The target is a DUF6881 domain-containing protein from Tenacibaculum maritimum.

Target sequence: MNYYKAKWLTATKEDPFRMIFEIGSDRFETRKIEFFERGLYGYAYNELEFNGTGLGTVPVPPIKEINESPEFEVEEITKSEFEFLWTLLIKNNTPNATEEDNS

Starting nanobody (VHH), numbered sequentially along the chain: QVQLVESGGGLVQAGGSLRLSCAASGFTFSIGAMGWYRQAPGKEREFVAAITIISGTTYYADSVKGRFTISRDNAKNTVYLQMNSLKPEDTAVYYCAVGIFGSRRSGTSPAYWGQGTQVTVSS

Folding the sequences together gives this model.
């Protein structure tokens, strides 16, 4: 597994301005978190999609290719860095906690 | 609006060949990949092959390696799937897909699927 963080430098309000993602050896995304303005975020793993975030259906291009674009900055992060954010955000975003707040 | 149009499907004898095409329009190409999936009756849609938009790096499912070749015409936003040594188990509807890096579209119900083209391989 490889782990990355990306900034979308030309993101609009409706786009995630930052993303973190986990990629398998086949370069398909296996887990992803997207960050939006005002502390909003979405996440995806397996078939689960939260707040409109989904896993890509095609392999992620080589990071070098992505970084040649003026739209994005992508760098590799450690598994520990990814897991910290995943645990913090996914644990706080459980369906039971969310449903209790909305009703 | 993104449009993907597949063509080149048909009926072919086992051991034969077909060439699929997928023409894409309605978006500015940037970072991403285009590829092919297939779905046989009663089965889940499965990955077949993909090619990255800028560098042309290719990826294949194990079941098609050595038999299928994906390629892209950069000027036409078109991908091709050359299918050789076809087997009855290759019978499926073949779908073109595109993924754009940064796009919010879900992989389970993406806006970037074609209508599909039927490939039937007879014994």
């Amino acid at each position: 597994m490889n782990y990355y963080k990306a900034k979308w430098l030309t993101a609009t309000k409706e786009d995630p301005f930052r993303m973190i993602f986990e990629i398998g050896s086949d370069r398909f995304e296996t887990r992803k978190i997207e960050f939006f303005e005002r502390g909003l975020y979405g996440y995806a793993y397996n078939e689960l999609e939260f707040n409109g975030t989904g896993l890509g259906t095609v392999p992620v291009p080589p990071i070098k290719e992505i970084n040649e674009s003026p739209e994005f900055e992508v760098e590799e992060i450690t598994k520990s860095e990814f897991e910290f954010l995943w645990t913090l955000l996914i644990k706080n975003n459980t369906p039971n906690a969310t449903e209790e707040d909305n009703s | 609006q993104v449009q993907l149009v597949e063509s080149g499907g048909g009926l072919v004898q086992a051991g034969g060949s077909l060439r699929l095409s997928c023409a894409a329009s309605g978006f500015t190409f940037s970072i991403g990949a285009m590829g092919w999936y297939r779905q046989a009756p009663g089965k889940e849609r499965e990955f077949v092959a993909a090619i990255t938009i800028i560098s042309g790096t290719t990826y294949y499912a194990d079941s098609v390696k050595g038999r299928f070749t994906i390629s892209r015409d950069n000027a036409k936003n078109t991908v091709y799937l050359q299918m050789n040594s076809l087997k009855p188990e290759d019978t499926a509807v073949y779908y073109c897909a595109v993924g754009i890096f940064g796009s919010r579209r879900s992989g389970t119900s993406p806006a970037y699927w074609g209508q599909g083209t039927q490939v039937t391989v007879s014994s």

All structures and binding effects described here are computed predictions rather than experimental observations.

## I54L

Following I54L in the binder's CDR2, the complex is predicted to be about as stable as before. Both isoleucine and leucine rest against E65, on a target helix, and both hydrogen bond to it through the backbone. That bond needs no particular side chain, which may be why the swap matters so little. The starting sequence remains the working design.

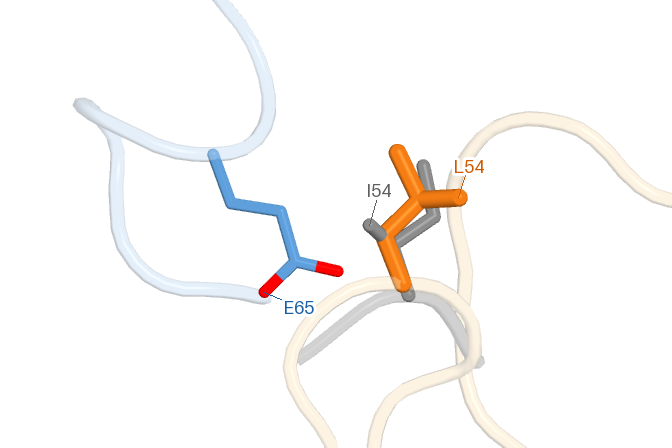
I54L beside target E65, with the old side chain in gray, the new one in orange and the target in blue. Throughout, dashed lines are the polar contacts of just the one model drawn; the discussion ignores those that don't recur across predictions.

## I31V

The bottom line on I31V, in CDR1, is improved predicted binding. Isoleucine lies against target P61, E65, I66 and S69. The shorter valine keeps P61 and I66, lets go of the polar E65 and S69, and picks up F72. Its surroundings become more uniformly hydrophobic, which plausibly suits a small, branched, nonpolar side chain. This mutant becomes the working design.

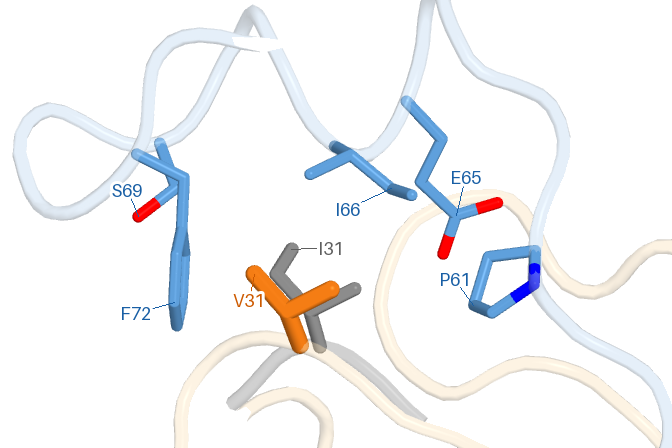
I31V among target P61, E65, I66, S69 and F72.

## G32A and A33F

With G32A and A33F together in CDR1, estimated affinity is far lower than the working design's. Binder G32 only grazes target P61, while A33 sits against target V58. The mutant cannot be placed reliably on the target, so its contacts are unknown. A phenyl ring may be too bulky here, or the loop may need glycine's flexibility. Neither substitution is kept.

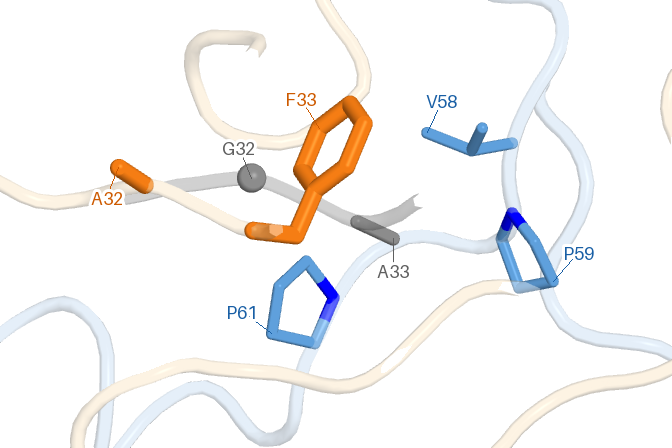
G32A and A33F near target V58, P59 and P61.

## Y59Q and F101T

The complex bearing Y59Q in CDR2 and F101T in CDR3 is likely looser than with the working design. Binder Y59 lies against target R27 and P59; glutamine keeps P59 but trades R27 for a hydrogen bond to the backbone of target D26. Binder F101 fills a hydrophobic patch formed by target A6, M19, F21, I66, F72 and V74, of which threonine reaches only F21 and I66. Losing either ring could account for the drop, and the pair is discarded.

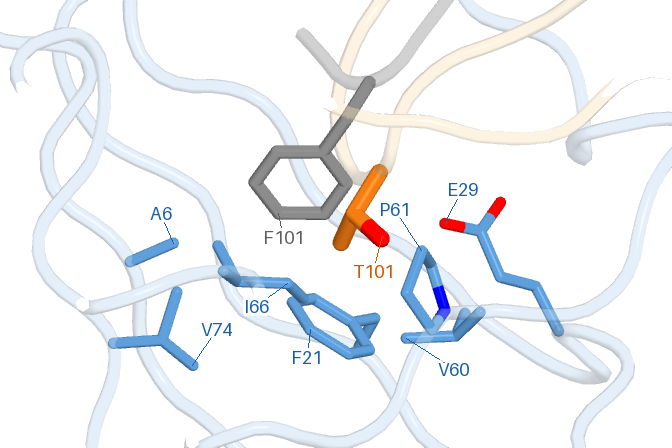
F101T with target residues including A6, F21, I66 and V74.

## V31A and Y59M

With V31A and Y59M, the binder is predicted to hold the target much less tightly. Alanine at binder position 31 retains target I66 but loses P61 and F72. Methionine at position 59 still meets target P59 but not R27. Both substitutions thin out the packing, though their shares of the loss cannot be separated. The working design stays as it is.

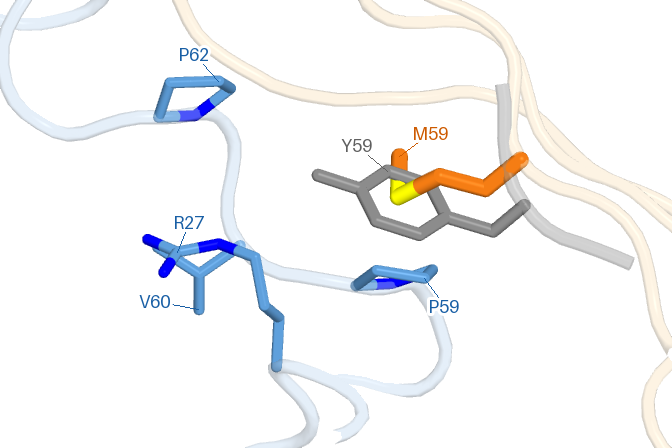
Y59M beside target R27, P59, V60 and P62.

## A97I

Following A97I, at the base of CDR3, the modelled complex is more stable. Alanine scarcely reaches target V58, whereas isoleucine settles against both T57 and V58 in that target loop. The larger hydrophobic side chain seems to fill spare room at the interface, even though binder F101 loses touch with target A6. A97I joins I31V in the working design.

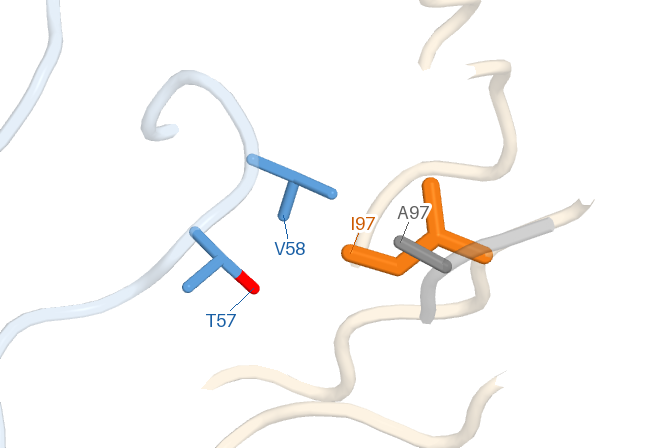
A97I next to target T57 and V58.

## I54R

For I54R, the predicted bottom line is essentially unchanged binding. Arginine preserves the backbone hydrogen bond and side-chain contact with target E65, and extends to target S69. A positive charge beside a glutamate might look promising, but no salt bridge appears in the model. As with leucine, the side chain's identity seems to matter little, and I54 stays.

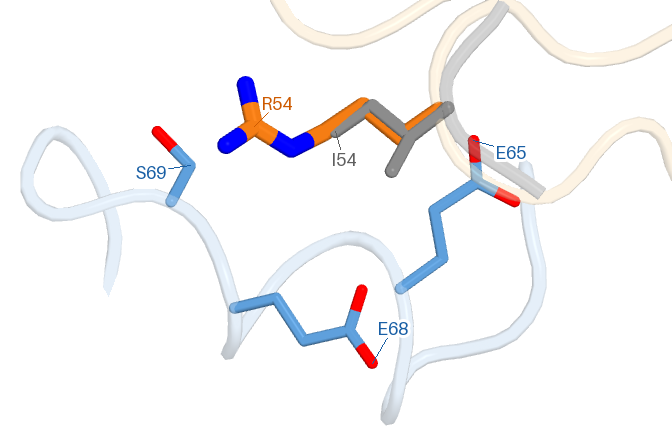
I54R alongside target E65, E68 and S69.

## A33L and P110F

The affinity of the mutant carrying A33L and P110F is estimated to be far below the working design's. Leucine at binder position 33 extends beyond target V58 to P59 and P61, but binder A50 loses its own contact with P59. Position 110, in CDR3, has no consistent target contact as either proline or phenylalanine. Leucine may crowd the interface, or removing proline may alter the loop's shape. Both are dropped.

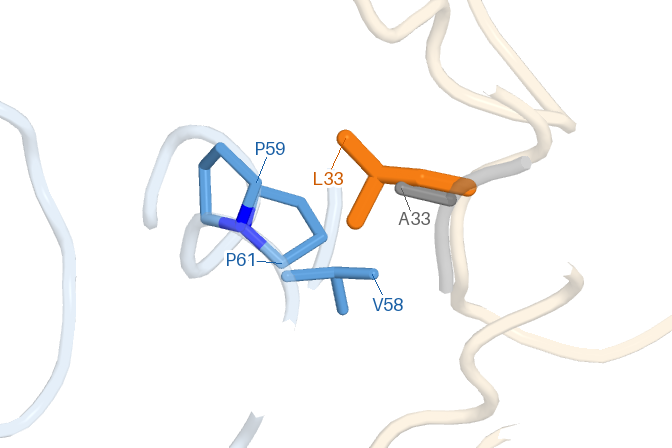
A33L against target V58, P59 and P61.

## S30T and G99I

With S30T in CDR1 and G99I in CDR3, the complex is likely much looser. In the working design, binder S30 hydrogen bonds to target E71, and G99 just brushes target V58. No dependable binding pose emerges for the mutant. Threonine retains a hydroxyl, so replacing glycine with bulky isoleucine is the more drastic change, but neither is tested alone. The pair is set aside.

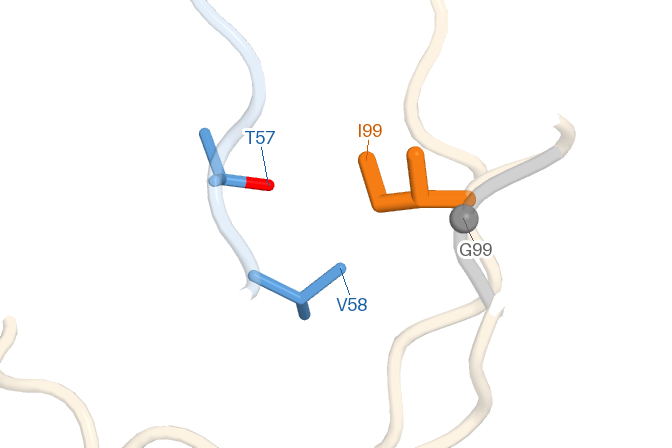
G99I near target T57 and V58.

## Y59H

With Y59H alone, the binder appears in the model to bind less tightly. Histidine keeps target P59 but loses R27, just as glutamine and methionine did. Elsewhere, binder V31 gains contact with target P61, while binder T57 loses target P62. This single substitution suggests that tyrosine's long, flat side chain is useful for spanning two target loops, and that a smaller ring falls short. Y59 is retained.

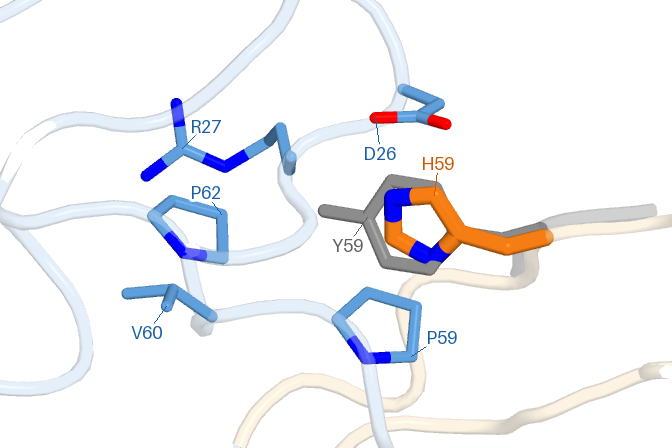
Y59H with target D26, R27, P59, V60 and P62.

## T52R

Following T52R in CDR2, the complex is predicted to be far less stable. Threonine does two jobs here, nestling against target P61 and hydrogen bonding to target E65. With arginine, the prediction yields no trustworthy arrangement of the two proteins. The long side chain probably cannot fit where threonine does, whatever attraction the glutamate offers. The working design keeps T52.

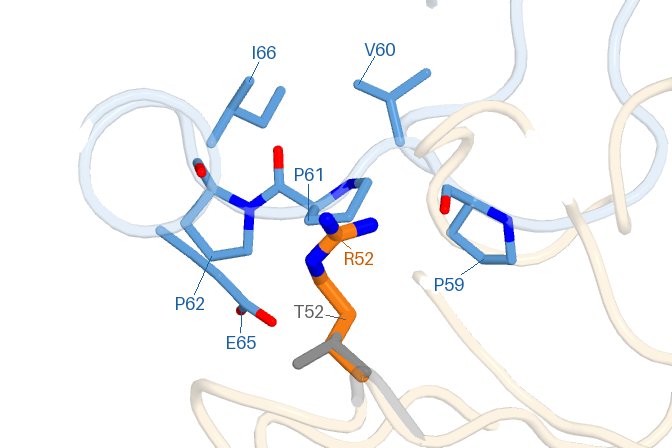
T52R laid onto the earlier design's pose, near target P61, P62, E65 and I66.

## A33I and I53L

The computed bottom line on A33I with I53L is much poorer binding. Binder position 53, in CDR2, only skims target E65 before and after. Isoleucine at 33 adds target P59 to the existing V58 contact, but binder A50 loses P59 and binder V31 loses target F72. This echoes A33L: a larger residue seems to gain contact at its neighbors' expense, although I53L may also contribute. Neither goes forward.

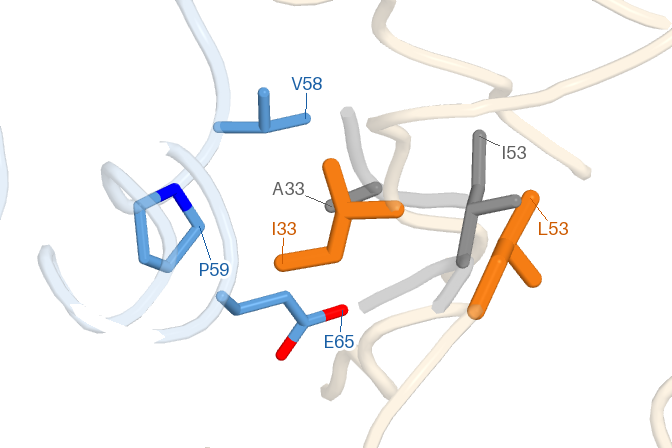
A33I and I53L with target V58, P59 and E65.

## R104H

The estimated affinity of the R104H mutant, altered in CDR3, is close to that of the working design. Arginine touches target P16, E34, F36 and G52, forms a salt bridge with E34, and hydrogen bonds to the backbone of N51 and G52. Histidine makes only glancing contact with target E34, G52 and G54. The contacts do not explain why giving up so much costs so little. R104 stays.

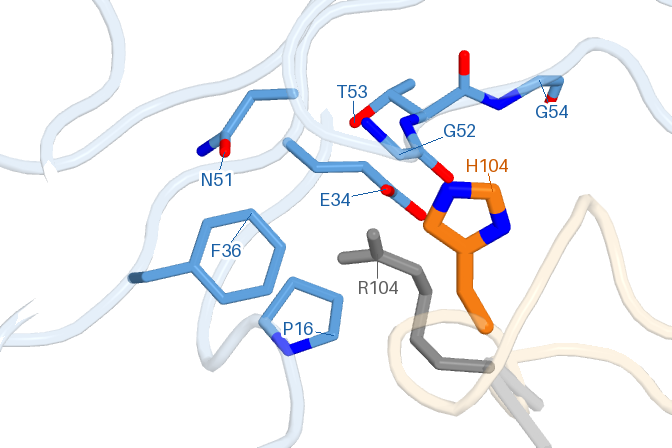
R104H among target P16, E34, F36, N51, G52 and G54.

## T57P and Y59G

The complex formed with T57P and Y59G, both in the binder's CDR2, is likely looser. Proline meets target P62 as threonine did, but glycine has no side chain to replace tyrosine's contacts with target R27 and P59. Binder V31 gains target P61. The result fits the other Y59 replacements, though proline could also strain the backbone. The working design is unchanged.

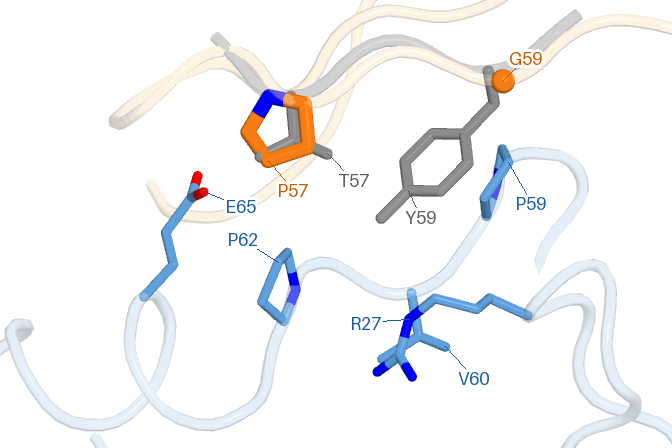
T57P and Y59G near target R27, P59, P62 and E65.

## S55G and G102P

With S55G in CDR2 and G102P in CDR3, the binder is expected to bind more tightly. Glycine at 55 gives up serine's side-chain hydrogen bond to target E65 but keeps the backbone one. Binder T57 gains a hydrogen bond to E65, while I54 loses its own.

At binder position 102, glycine hardly reaches target W8, M19 and F72, whereas proline sits snugly against these strand residues. Its nonpolar ring suits that surface and may stiffen CDR3, but the gain can only be credited to the pair. Both substitutions enter the working design.

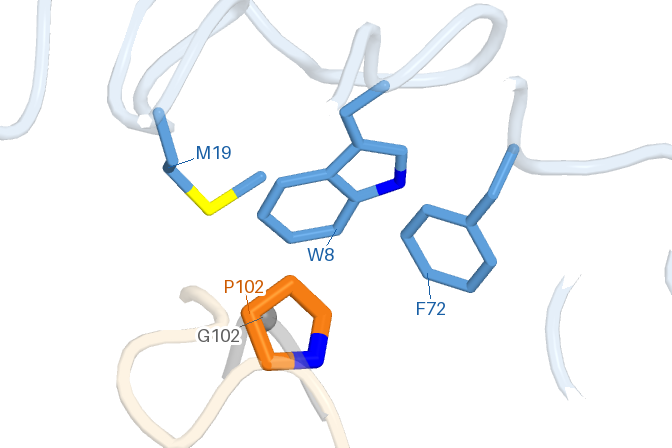
G102P beside target W8, M19 and F72.

## I97A

Following I97A, which restores the original alanine, the predicted complex is less stable. Isoleucine's contacts with target T57 and V58 disappear, and alanine makes no lasting ones in their place. Position 97 has now been changed alone in both directions, supporting the idea that filling this space helps. I97 remains.

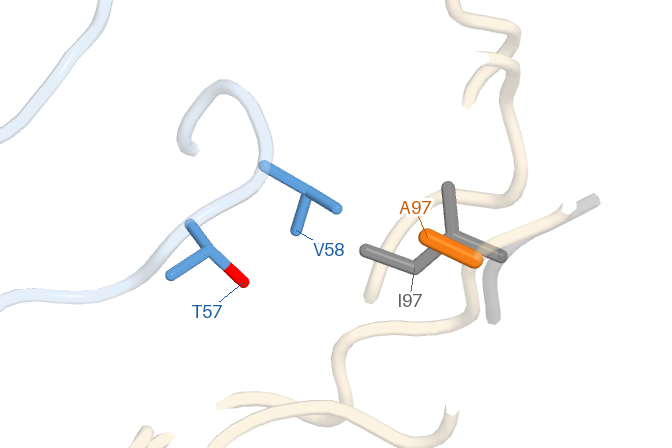
I97A next to target T57 and V58.

## V31L and F101V

For V31L with F101V, the bottom line is poorer predicted binding. Leucine keeps target I66 and F72 and adds S69. Valine at 101 retains target V60 and picks up P61, but abandons F21, I66 and F72. Nearby, binder P102 loses target W8, and R104 loses its salt bridge to target E34, which binder S103 now hydrogen bonds to. Shrinking F101 plausibly unsettles CDR3, though V31L may share the blame. Neither is adopted.

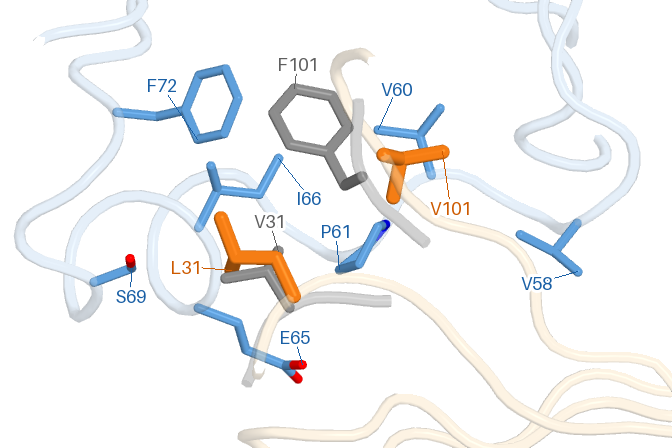
V31L and F101V among target V60, P61, I66, S69 and F72.

## S103L

The affinity of the S103L mutant, another CDR3 change, is estimated to be about level with the working design's. Serine hydrogen bonds to target K32. Leucine bonds to K32 through its backbone and adds nonpolar contact with target V58 and V60, but binder F101 loses V60. The gains and losses may simply cancel, and S103 is kept.

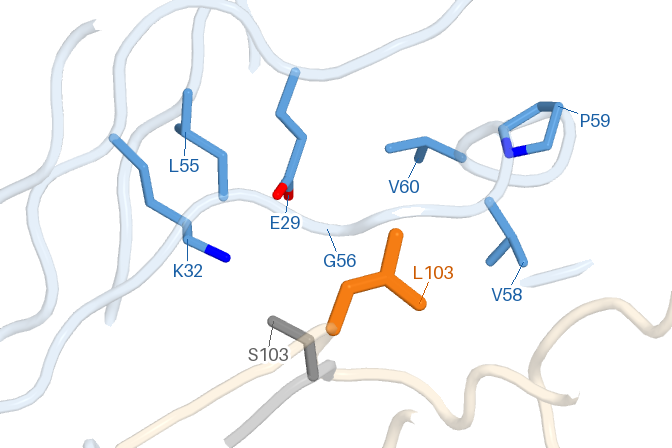
S103L with target residues including K32, V58 and V60.

## A33I and R104M

With A33I and R104M, the complex is likely looser than with the working design. Isoleucine again adds target P59 while binder A50 loses it. Methionine leaves arginine's site around target E34, F36 and N51 to T53, instead lying against target V58 and P61 and forming a backbone-to-backbone hydrogen bond with target T57. Binder F101 also loses target V60. Since R104H lost the salt bridge at little predicted cost, crowding at 33 is a reasonable suspect, but neither substitution is isolated. The pair is rejected.

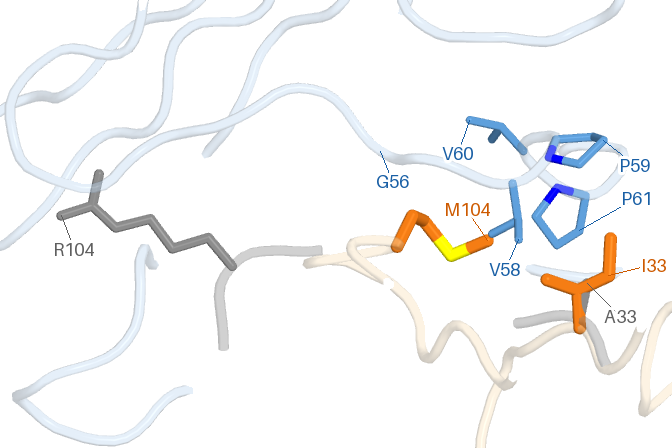
A33I and R104M near target V58, P59 and P61, with the old binder laid onto the new pose.

## What this target wants

The best design carries I31V, S55G, A97I and G102P. It is predicted to bind far better than the starting nanobody, and its interface is modelled with confidence.

Final sequence: QVQLVESGGGLVQAGGSLRLSCAASGFTFSVGAMGWYRQAPGKEREFVAAITIIGGTTYYADSVKGRFTISRDNAKNTVYLQMNSLKPEDTAVYYCIVGIFPSRRSGTSPAYWGQGTQVTVSS

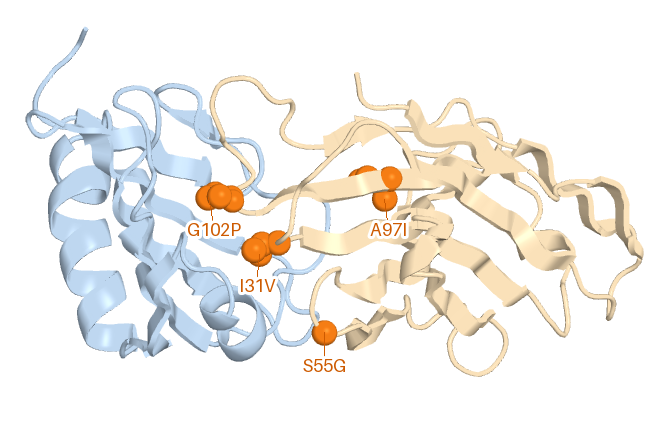
The whole final complex, with the target in pale blue, the binder in pale orange and side chains that differ from the start as orange spheres.

The predictions favor close-fitting nonpolar side chains on two parts of the target. The hydrophobic surface of W8, M19, F21, V60, I66 and F72 takes valine at binder position 31 and, on evidence from paired substitutions, a large aromatic at 101 and proline at 102. The target loop from T57 to P62 takes isoleucine at binder position 97, threonine at 52, and tyrosine at 59, which also reaches target R27. Binder Y37, F47 and A50 line this loop too, but were never varied.

Polar contacts complete the modelled interface. Binder T52, the G55 backbone and T57 hydrogen bond to target E65, while binder S103 to S106 engage target K32, E34, E71, T12 and D15. Positions 54, 103 and 104 tolerate the single substitutions tried, without a clear predicted gain.

The predictions argue against arginine at binder position 52, alanine at 97 and replacing Y59. Less conclusively, since these changes came only in pairs, they disfavor shrinking F101 or enlarging G32, A33 or G99. Extra bulk appears to help where there is room for it, and to do little or even harm where it displaces a neighbor's contact.